User: A lone tryptophan sits on a strand at the binding site of this bacterial single-stranded DNA-binding protein. What makes a minibinder suit that surface?

Target: MNSVSLTGYLVANIESTEKGFVNFLLIAPRSASPGGTPRTDAIPCSCSGSEAAFAKAYLKKGSNIKVTGSIRVYGKEWCVNVNKISIGT

Starting binder: SPRPLTDDDLRRVIRRAPKGLSDEEYERIARRIIERVEESGQDFEDVLAMMYTIMMRMYNKGGGMSDEEMMAVFRFLRILVRVYNEWREENN

Computed backbone of the complex, before any changes:
């Protein structure tokens, strides 16, 4: 099983591209220890096809979303390969 | 002088990041960025957004940045956020 589900918000607008895929950075909150400083992670995400079209059309800086997908590893690097984007609220 | 980090400053950082730097080098650069952000009164997430945008413009522009270079910059941005979390805990 290679499955991930994350919620967070976009750090910045989706940049215009002619590529068949879209990359974005998801700011995902971590669970904080009681009394500790809240933490976040910067999660690189990639999507293609209908999800890329959706992201370009509807997502902007600060959009709260849920992503589901899988981890894809490239040497020492990795990203979430996104299957589904859902807008939160 | 507590000058805000500019687009040109951040562009220079983005061009350095994919040059095969170690995690320790990334951490040193990240701490310096965070110190500049805090001294100038800039918002960290705005600076993070600027860096992401610069990187994506380079990547989406033909011949500007390879897939491997883009992924290295994403790794740097993850380290930057981690170091910022640690800085906040130290300076709470």
């Amino acid at each position: 099983m290679n499955s991930v589900s994350l919620t967070g918000y976009l750090v910045a607008n989706i940049e215009s591209t002619e590529k068949g895929f879209v990359n974005f950075l998801l700011i995902a909150p971590r669970s904080a220890s009681p009394g500790g400083t809240p933490r976040t992670d910067a999660i690189p995400c990639s999507c293609s096809g209908s999800e890329a079209a959706f992201a370009k059309a509807y997502l902007k800086k600060g959009s709260n979303i849920k992503v589901t997908g899988s981890i894809r590893v490239y040497g020492k690097e990795w990203c979430v390969n996104v299957n589904k984007i859902s807008i939160g609220t | 002088s507590p000058r805000p980090l500019t687009d040109d400053d951040l562009r220079r950082v983005i061009r350095r990041a994919p040059k095969g730097l170690s995690d320790e080098e990334y951490e040193r650069i990240a701490r310096r960025i965070i110190e500049r952000v805090e001294e100038s009164g800039q918002d960290f997430e705005d600076v993070l957004a600027m860096m992401y945008t610069i990187m994506m413009r380079m990547y989406n522009k033909g011949g500007g940045m390879s897939d491997e270079e883009m992924m290295a910059v994403f790794r740097f941005l993850r380290i930057l956020v981690r170091v910022y979390n640690e800085w906040r805990e130290e300076n709470n």

Expert: All structures and binding outcomes here come from computation, not measurement. The binder lays helices 3 and 4 across the target's strands and loops. Each step is compared with the baseline, the best design so far.

User: What is the expected outcome of E45D with M65F?

Expert: Binding is likely improved, and both mutations enter the baseline. On helix 3, the shorter D45 keeps the hydrogen bond to target Y9 and shifts its packing from that ring to target V11. Loop position 65 has no lasting contact either way, and neither mutation can be credited alone.

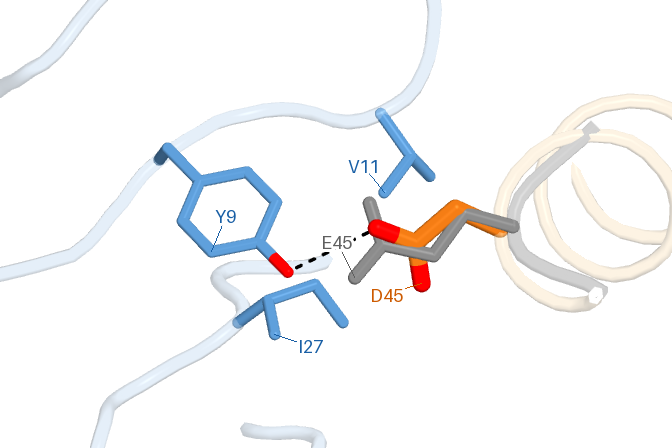
E45D near target Y9, V11 and I27, with the old side chain gray, the new one orange and target residues blue. Dashes in these pictures mark polar contacts in a single prediction; only those that persist from model to model count as bonds in the text.

User: Do D46E and N60E damage binding?

Expert: They do; predicted binding suffers greatly. On helix 3, E46 preserves the salt bridge to target K61. E60 loses the asparagine's hydrogen bonds to target T17 and the S16 backbone, and puts a negative charge near target E15, which probably repels it.

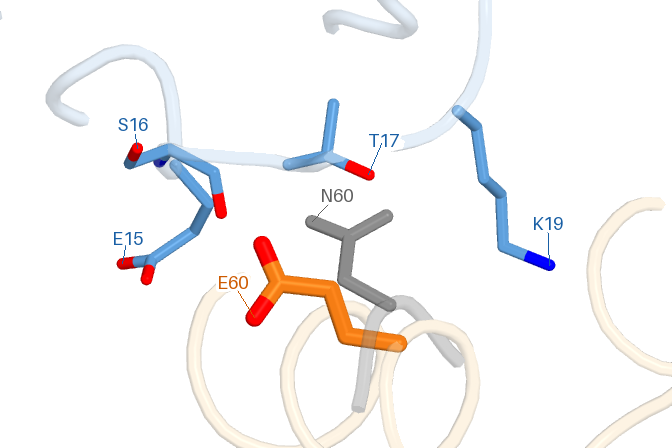
N60E beside target E15, S16, T17 and K19.

User: Would a variant with K61M and F74S bind better or worse?

Expert: Far worse, by prediction, with no reliable placement on the target. Binder K61 is a loop residue without steady contact, whereas F74 on helix 4 rests against target N23, F24, L25 and P44. A small polar serine plausibly leaves that largely nonpolar patch uncovered.

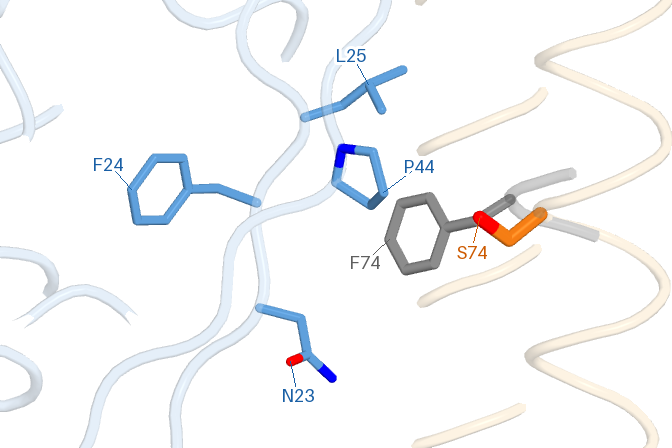
F74S with target N23, F24, L25 and P44.

User: What's the verdict on Y52F with N60L?

Expert: Unfavorable: weaker predicted binding. On helix 3, F52 lies against target V11, F24 and L25 but lacks the hydroxyl for tyrosine's bond to the target's N23 backbone. L60 trades hydrogen bonds for packing on target E15, T17 and K19. Either change could be responsible.

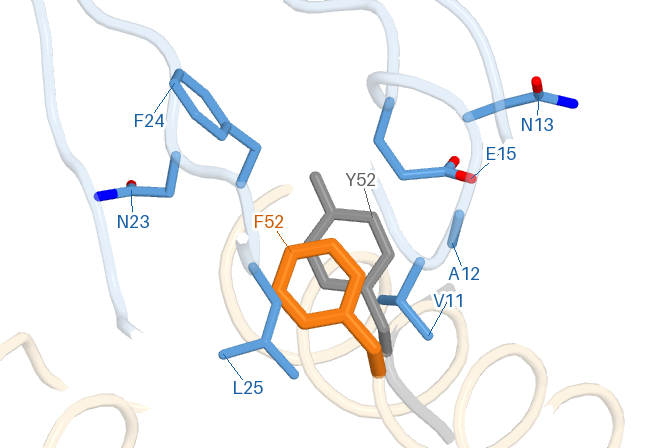
Y52F among target V11, A12, N23, F24 and L25.

User: How should Y26F, I34V and F65M compare with the baseline?

Expert: Binding is likely impaired. Neither the two helix 2 positions nor loop position 65 steadily touches the target, so direct contacts don't explain it. Some packing gained in the first step disappears, including binder A49 on target A12, which hints at an indirect role for F65.

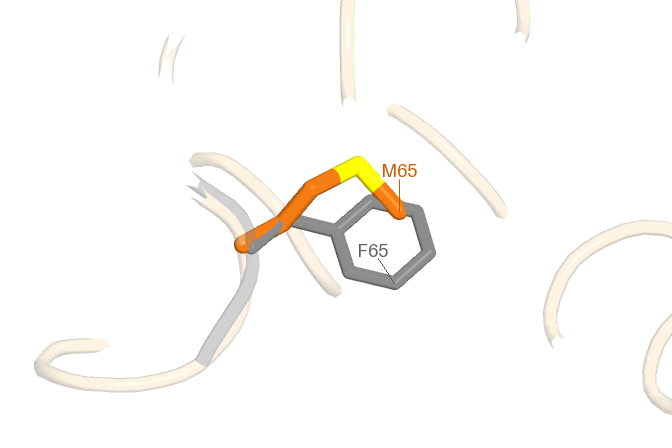
F65M, with no target residue close enough to draw.

User: Does combining D45W, Y52V, M56H and N60H harm binding?

Expert: It does; modelled binding falls sharply. W45 gives up the bond to target Y9 and leans on target I27. V52 loses the bond to the target's N23 backbone, though H56 picks one up, and H60 keeps the bond to target T17 but not S16. With four helix 3 changes, the cause stays unresolved.

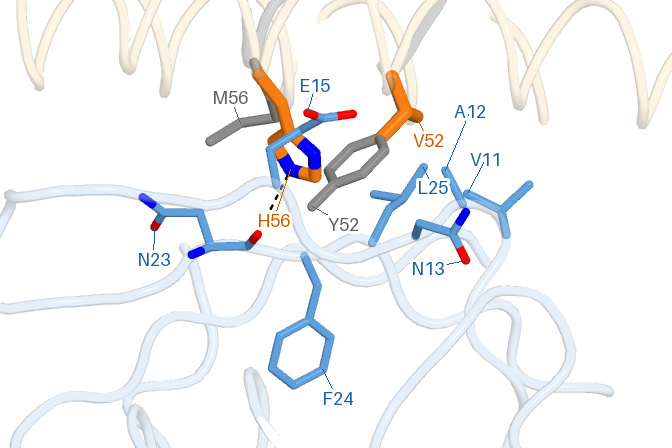
Y52V and M56H near target V11, E15, N23 and L25.

User: Would Y52F, Y59W and K61Q bind better or worse than the baseline?

Expert: Much worse, in the prediction. F52 again lacks the bond to target N23. W59, on helix 3, keeps the tyrosine's contacts with target K19 and F21 and also reaches N23, while binder M70 loses its hold there, perhaps through crowding. Binder Q61 stays off the interface.

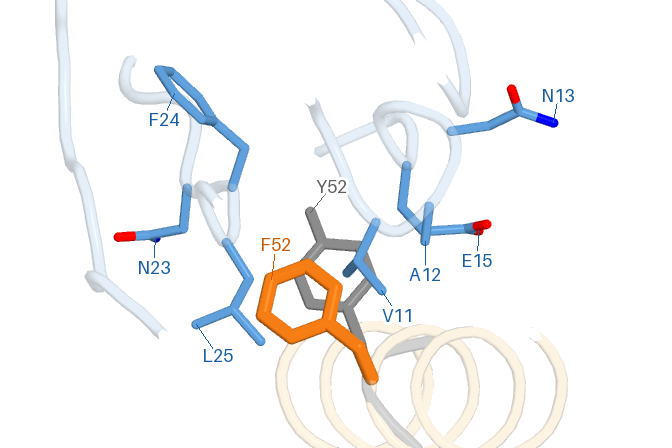
Y52F with target A12, N23, F24 and L25.

User: What's the binding verdict on R75T and E89S?

Expert: Strongly unfavorable: predicted binding is far weaker, and the binder's position becomes uncertain. In the baseline, R75 lies against target E77 and E89 forms a salt bridge with target R39. Removing both helix 4 charges probably spoils their match with the target.

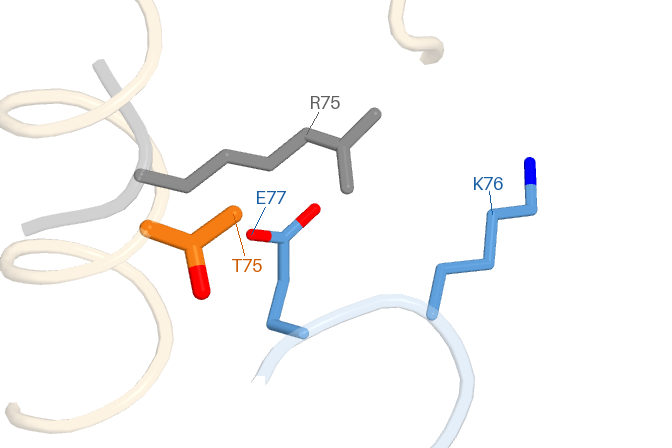
R75T beside target K76 and E77.

User: What is expected from Y52M, M56Q, E68R and M71L?

Expert: Binding is likely improved, and all four join the baseline. Flexible M52 fits against target V11, F24 and L25 without the bond to N23, so that bond is dispensable here. Q56 adds hydrogen bonds to the target backbone at N13 and E15, using an amide that methionine lacks. On helix 4, L71 retains target Y74 and E77 but leaves P44, and R68 finds no steady partner. The gain belongs to the set.

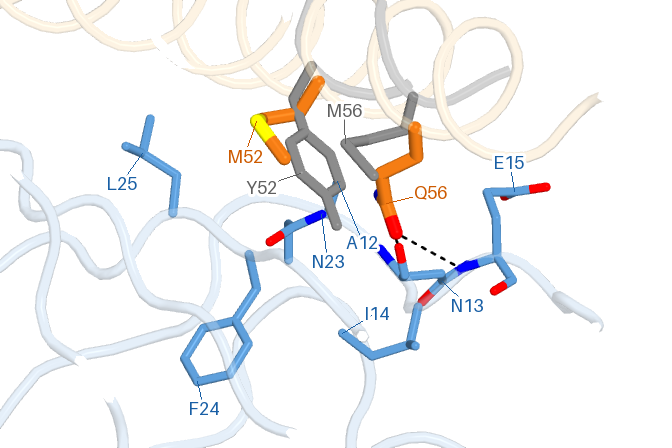
Y52M and M56Q near target N13, E15, F24 and L25.

User: Is binding damaged by L77K with R88Y?

Expert: It is; computed binding suffers badly, and no trustworthy arrangement emerges. On the baseline's helix 4, L77 touches target L25 and R88 touches target T37. Burying a lysine's charge against leucine is probably costly, though R88Y may contribute.

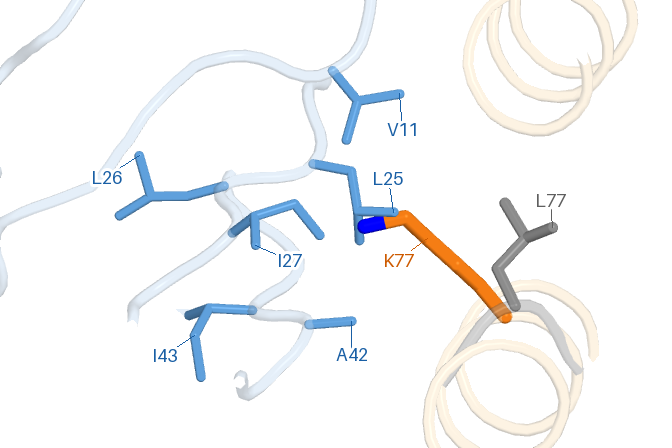
L77K laid onto the earlier design's pose, near target V11, L25, I27 and A42.

User: Would Q56M with A72R bind better or worse?

Expert: Neither; predicted binding is about the same, so the baseline stays. M56 gives up the backbone bonds and rests on target E15 and N23, while R72 on helix 4 reaches target E77, which alanine only grazes. Either those bonds add little or the new packing offsets their loss.

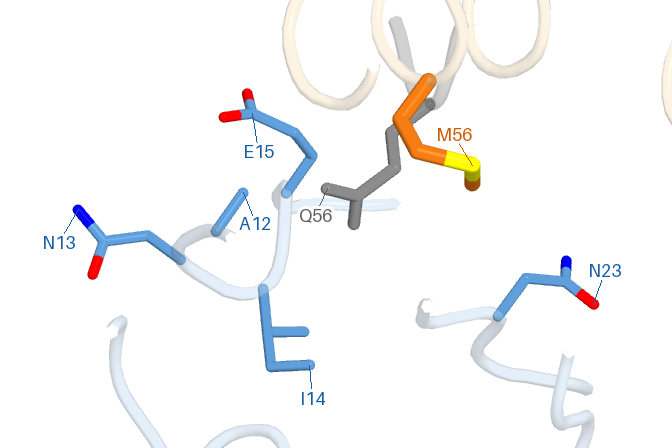
Q56M near target N13, E15 and N23.

User: What's the verdict on F74D and R75Q?

Expert: Very unfavorable: much weaker predicted binding, with no dependable pose. Aspartate puts a charge where the ring covers target F24, L25 and P44, and glutamine removes the positive charge beside target E77. As with serine, a polar residue at binder position 74 seems poorly suited.

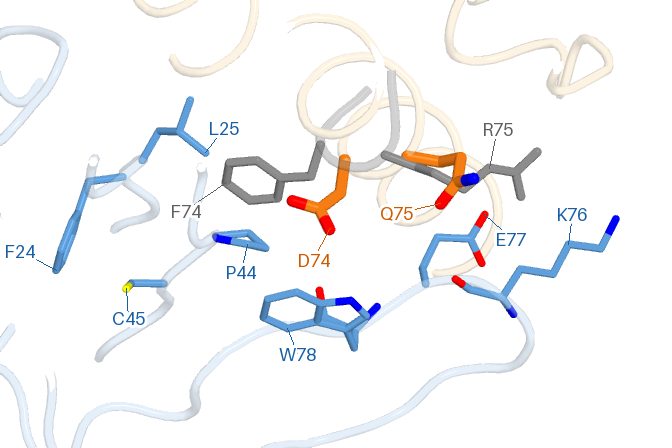
F74D and R75Q laid onto the earlier design's pose, near target F24, L25, P44, K76 and E77.

User: What outcome is expected for A49G, F74M and E86D?

Expert: Binding is likely improved, and all three carry forward. M74 stays nonpolar and keeps target N23, F24 and P44, though not L25. On helix 4, D86 forms a salt bridge with target R39, which the glutamate hardly meets. G49 sheds most of alanine's packing, yet binder D45 regains target Y9 and V11, and binder L48 reaches target I27. Helix 3 may settle differently, but no mutation is isolated.

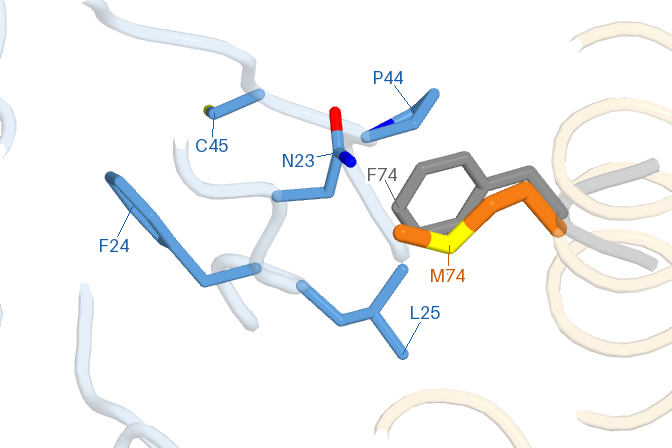
F74M against target N23, F24, L25 and P44.

User: Do R32A and S66P hurt binding?

Expert: They do; predicted binding suffers. Position 32 on helix 2 remains off the interface. P66 brings its loop into contact with target N23 and S46, but binder Q56 loses its bond to target N13, and binder Y59 lets go of target K19. The stiffer loop may gain contacts at helix 3's expense.

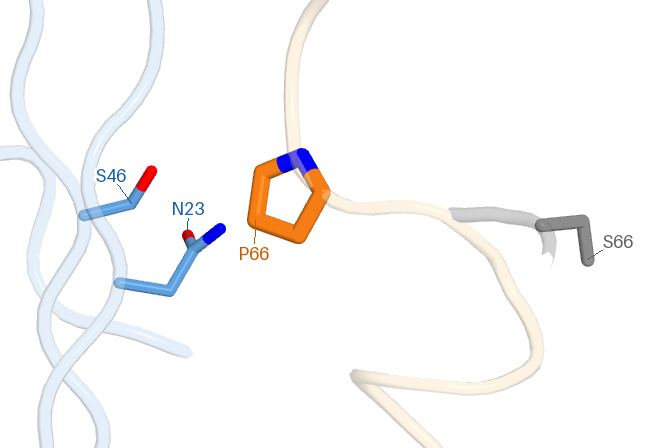
S66P near target N23 and S46, with the old binder laid onto the new pose.

User: Is G49Q with N60M better or worse than the baseline?

Expert: Far worse in modelled binding. Q49 gains a hydrogen bond to target K61, but binder D45 loses target Y9 and V11. M60 touches target S16 and T17 without the asparagine's hydrogen bonds. Extra bulk at either position may unseat helix 3.

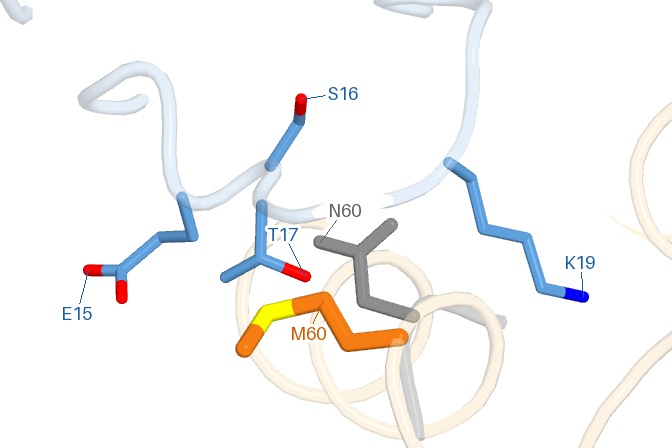
N60M beside target E15, S16, T17 and K19.

User: What's the binding verdict on M51L and N60G?

Expert: Indifferent: no real predicted change, and neither is kept. Position 51 on helix 3 has no steady contact before or after. G60 loses the bonds to target S16 and T17, while new ones form elsewhere with target K19 and K76. So the earlier losses involving position 60 may owe more to bulk, charge or accompanying mutations than to missing bonds.

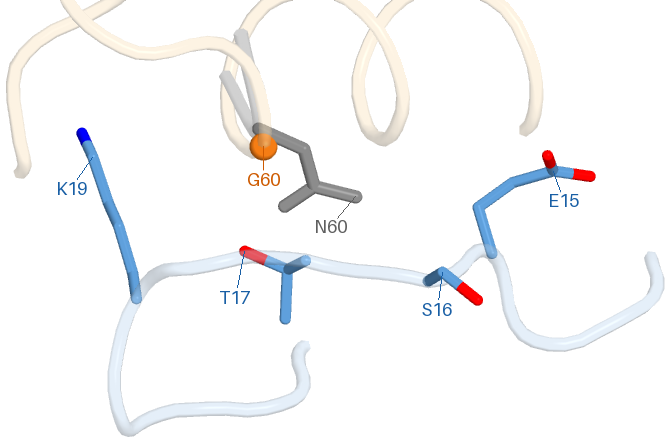
N60G beside target E15, S16, T17 and K19.

User: What is expected of K61H with A72R?

Expert: Binding is likely comparable, and the baseline holds. Binder position 61 still has no lasting partner. R72 again meets target E77, and binder R68 forms a salt bridge there, but some nonpolar packing is lost elsewhere. More positive charge here brings no evident net gain.

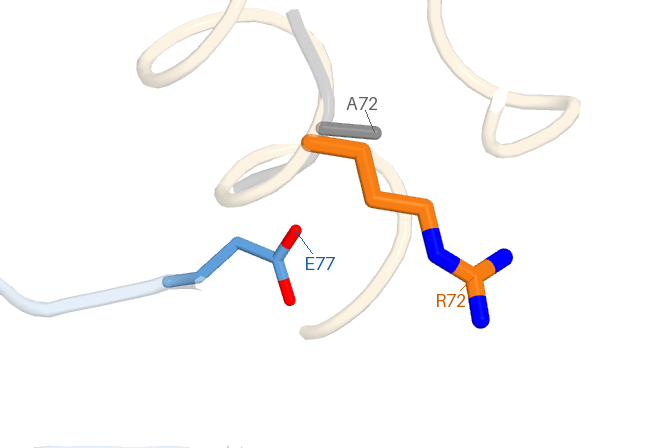
A72R beside target E77.

User: Do T53N and Y59D damage binding?

Expert: They don't; predicted binding is stable, and the baseline is unchanged. D59 replaces the ring's contacts with target K19 and F21 by a salt bridge to K19. On the same helix, positions 53 and 57 lose touch with target E15. The new charge pair may compensate.

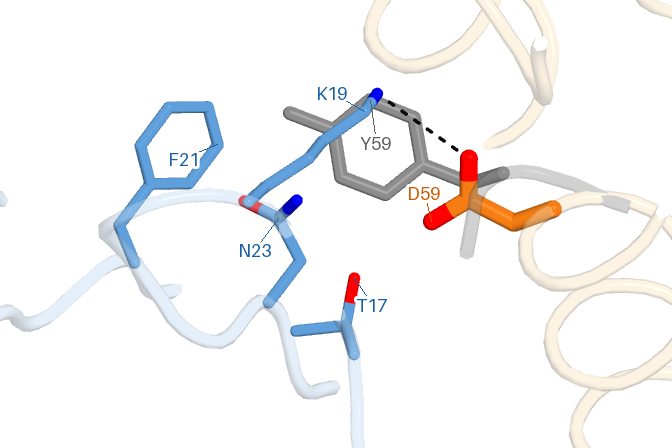
Y59D near target T17, K19, F21 and N23.

User: Which design is best overall?

Expert: The one carrying E45D, A49G, Y52M, M56Q, M65F, E68R, M71L, F74M and E86D. It is predicted to bind far better than the start, with a confidently modelled interface.

Its sequence: SPRPLTDDDLRRVIRRAPKGLSDEEYERIARRIIERVEESGQDFDDVLGMMMTIMQRMYNKGGGFSDREMLAVMRFLRILVRVYNDWREENN

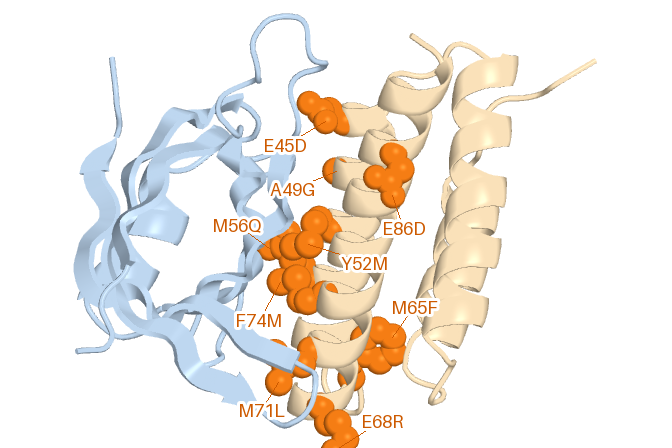
The whole final complex, with the target pale blue, the binder pale orange and side chains that differ from the start as orange spheres.

User: What does this target want from a binder?

Expert: The predictions favor a nonpolar center, with binder L48, M52, M74 and L77 covering target V11, F24, L25, I27 and P44. Nearby, the long side chain of binder R78 lies on the target's tryptophan, W78.

Around that center they favor matched polar groups: acids at binder 45 and 46 for target Y9 and K61, acids at 86 and 89 for target R39, and arginine at 75 beside target E77. Along the target loop from N13 to F21 there is more latitude: binder 56 accepts glutamine or methionine, 59 tyrosine or aspartate, and 60 asparagine or glycine.

They disfavor polar or charged residues at binder 74 and 77, bulk at 49, anything larger than asparagine at 60, and removing the charges at 75 and 89 together. Because every step combines mutations, each of these preferences remains an inference.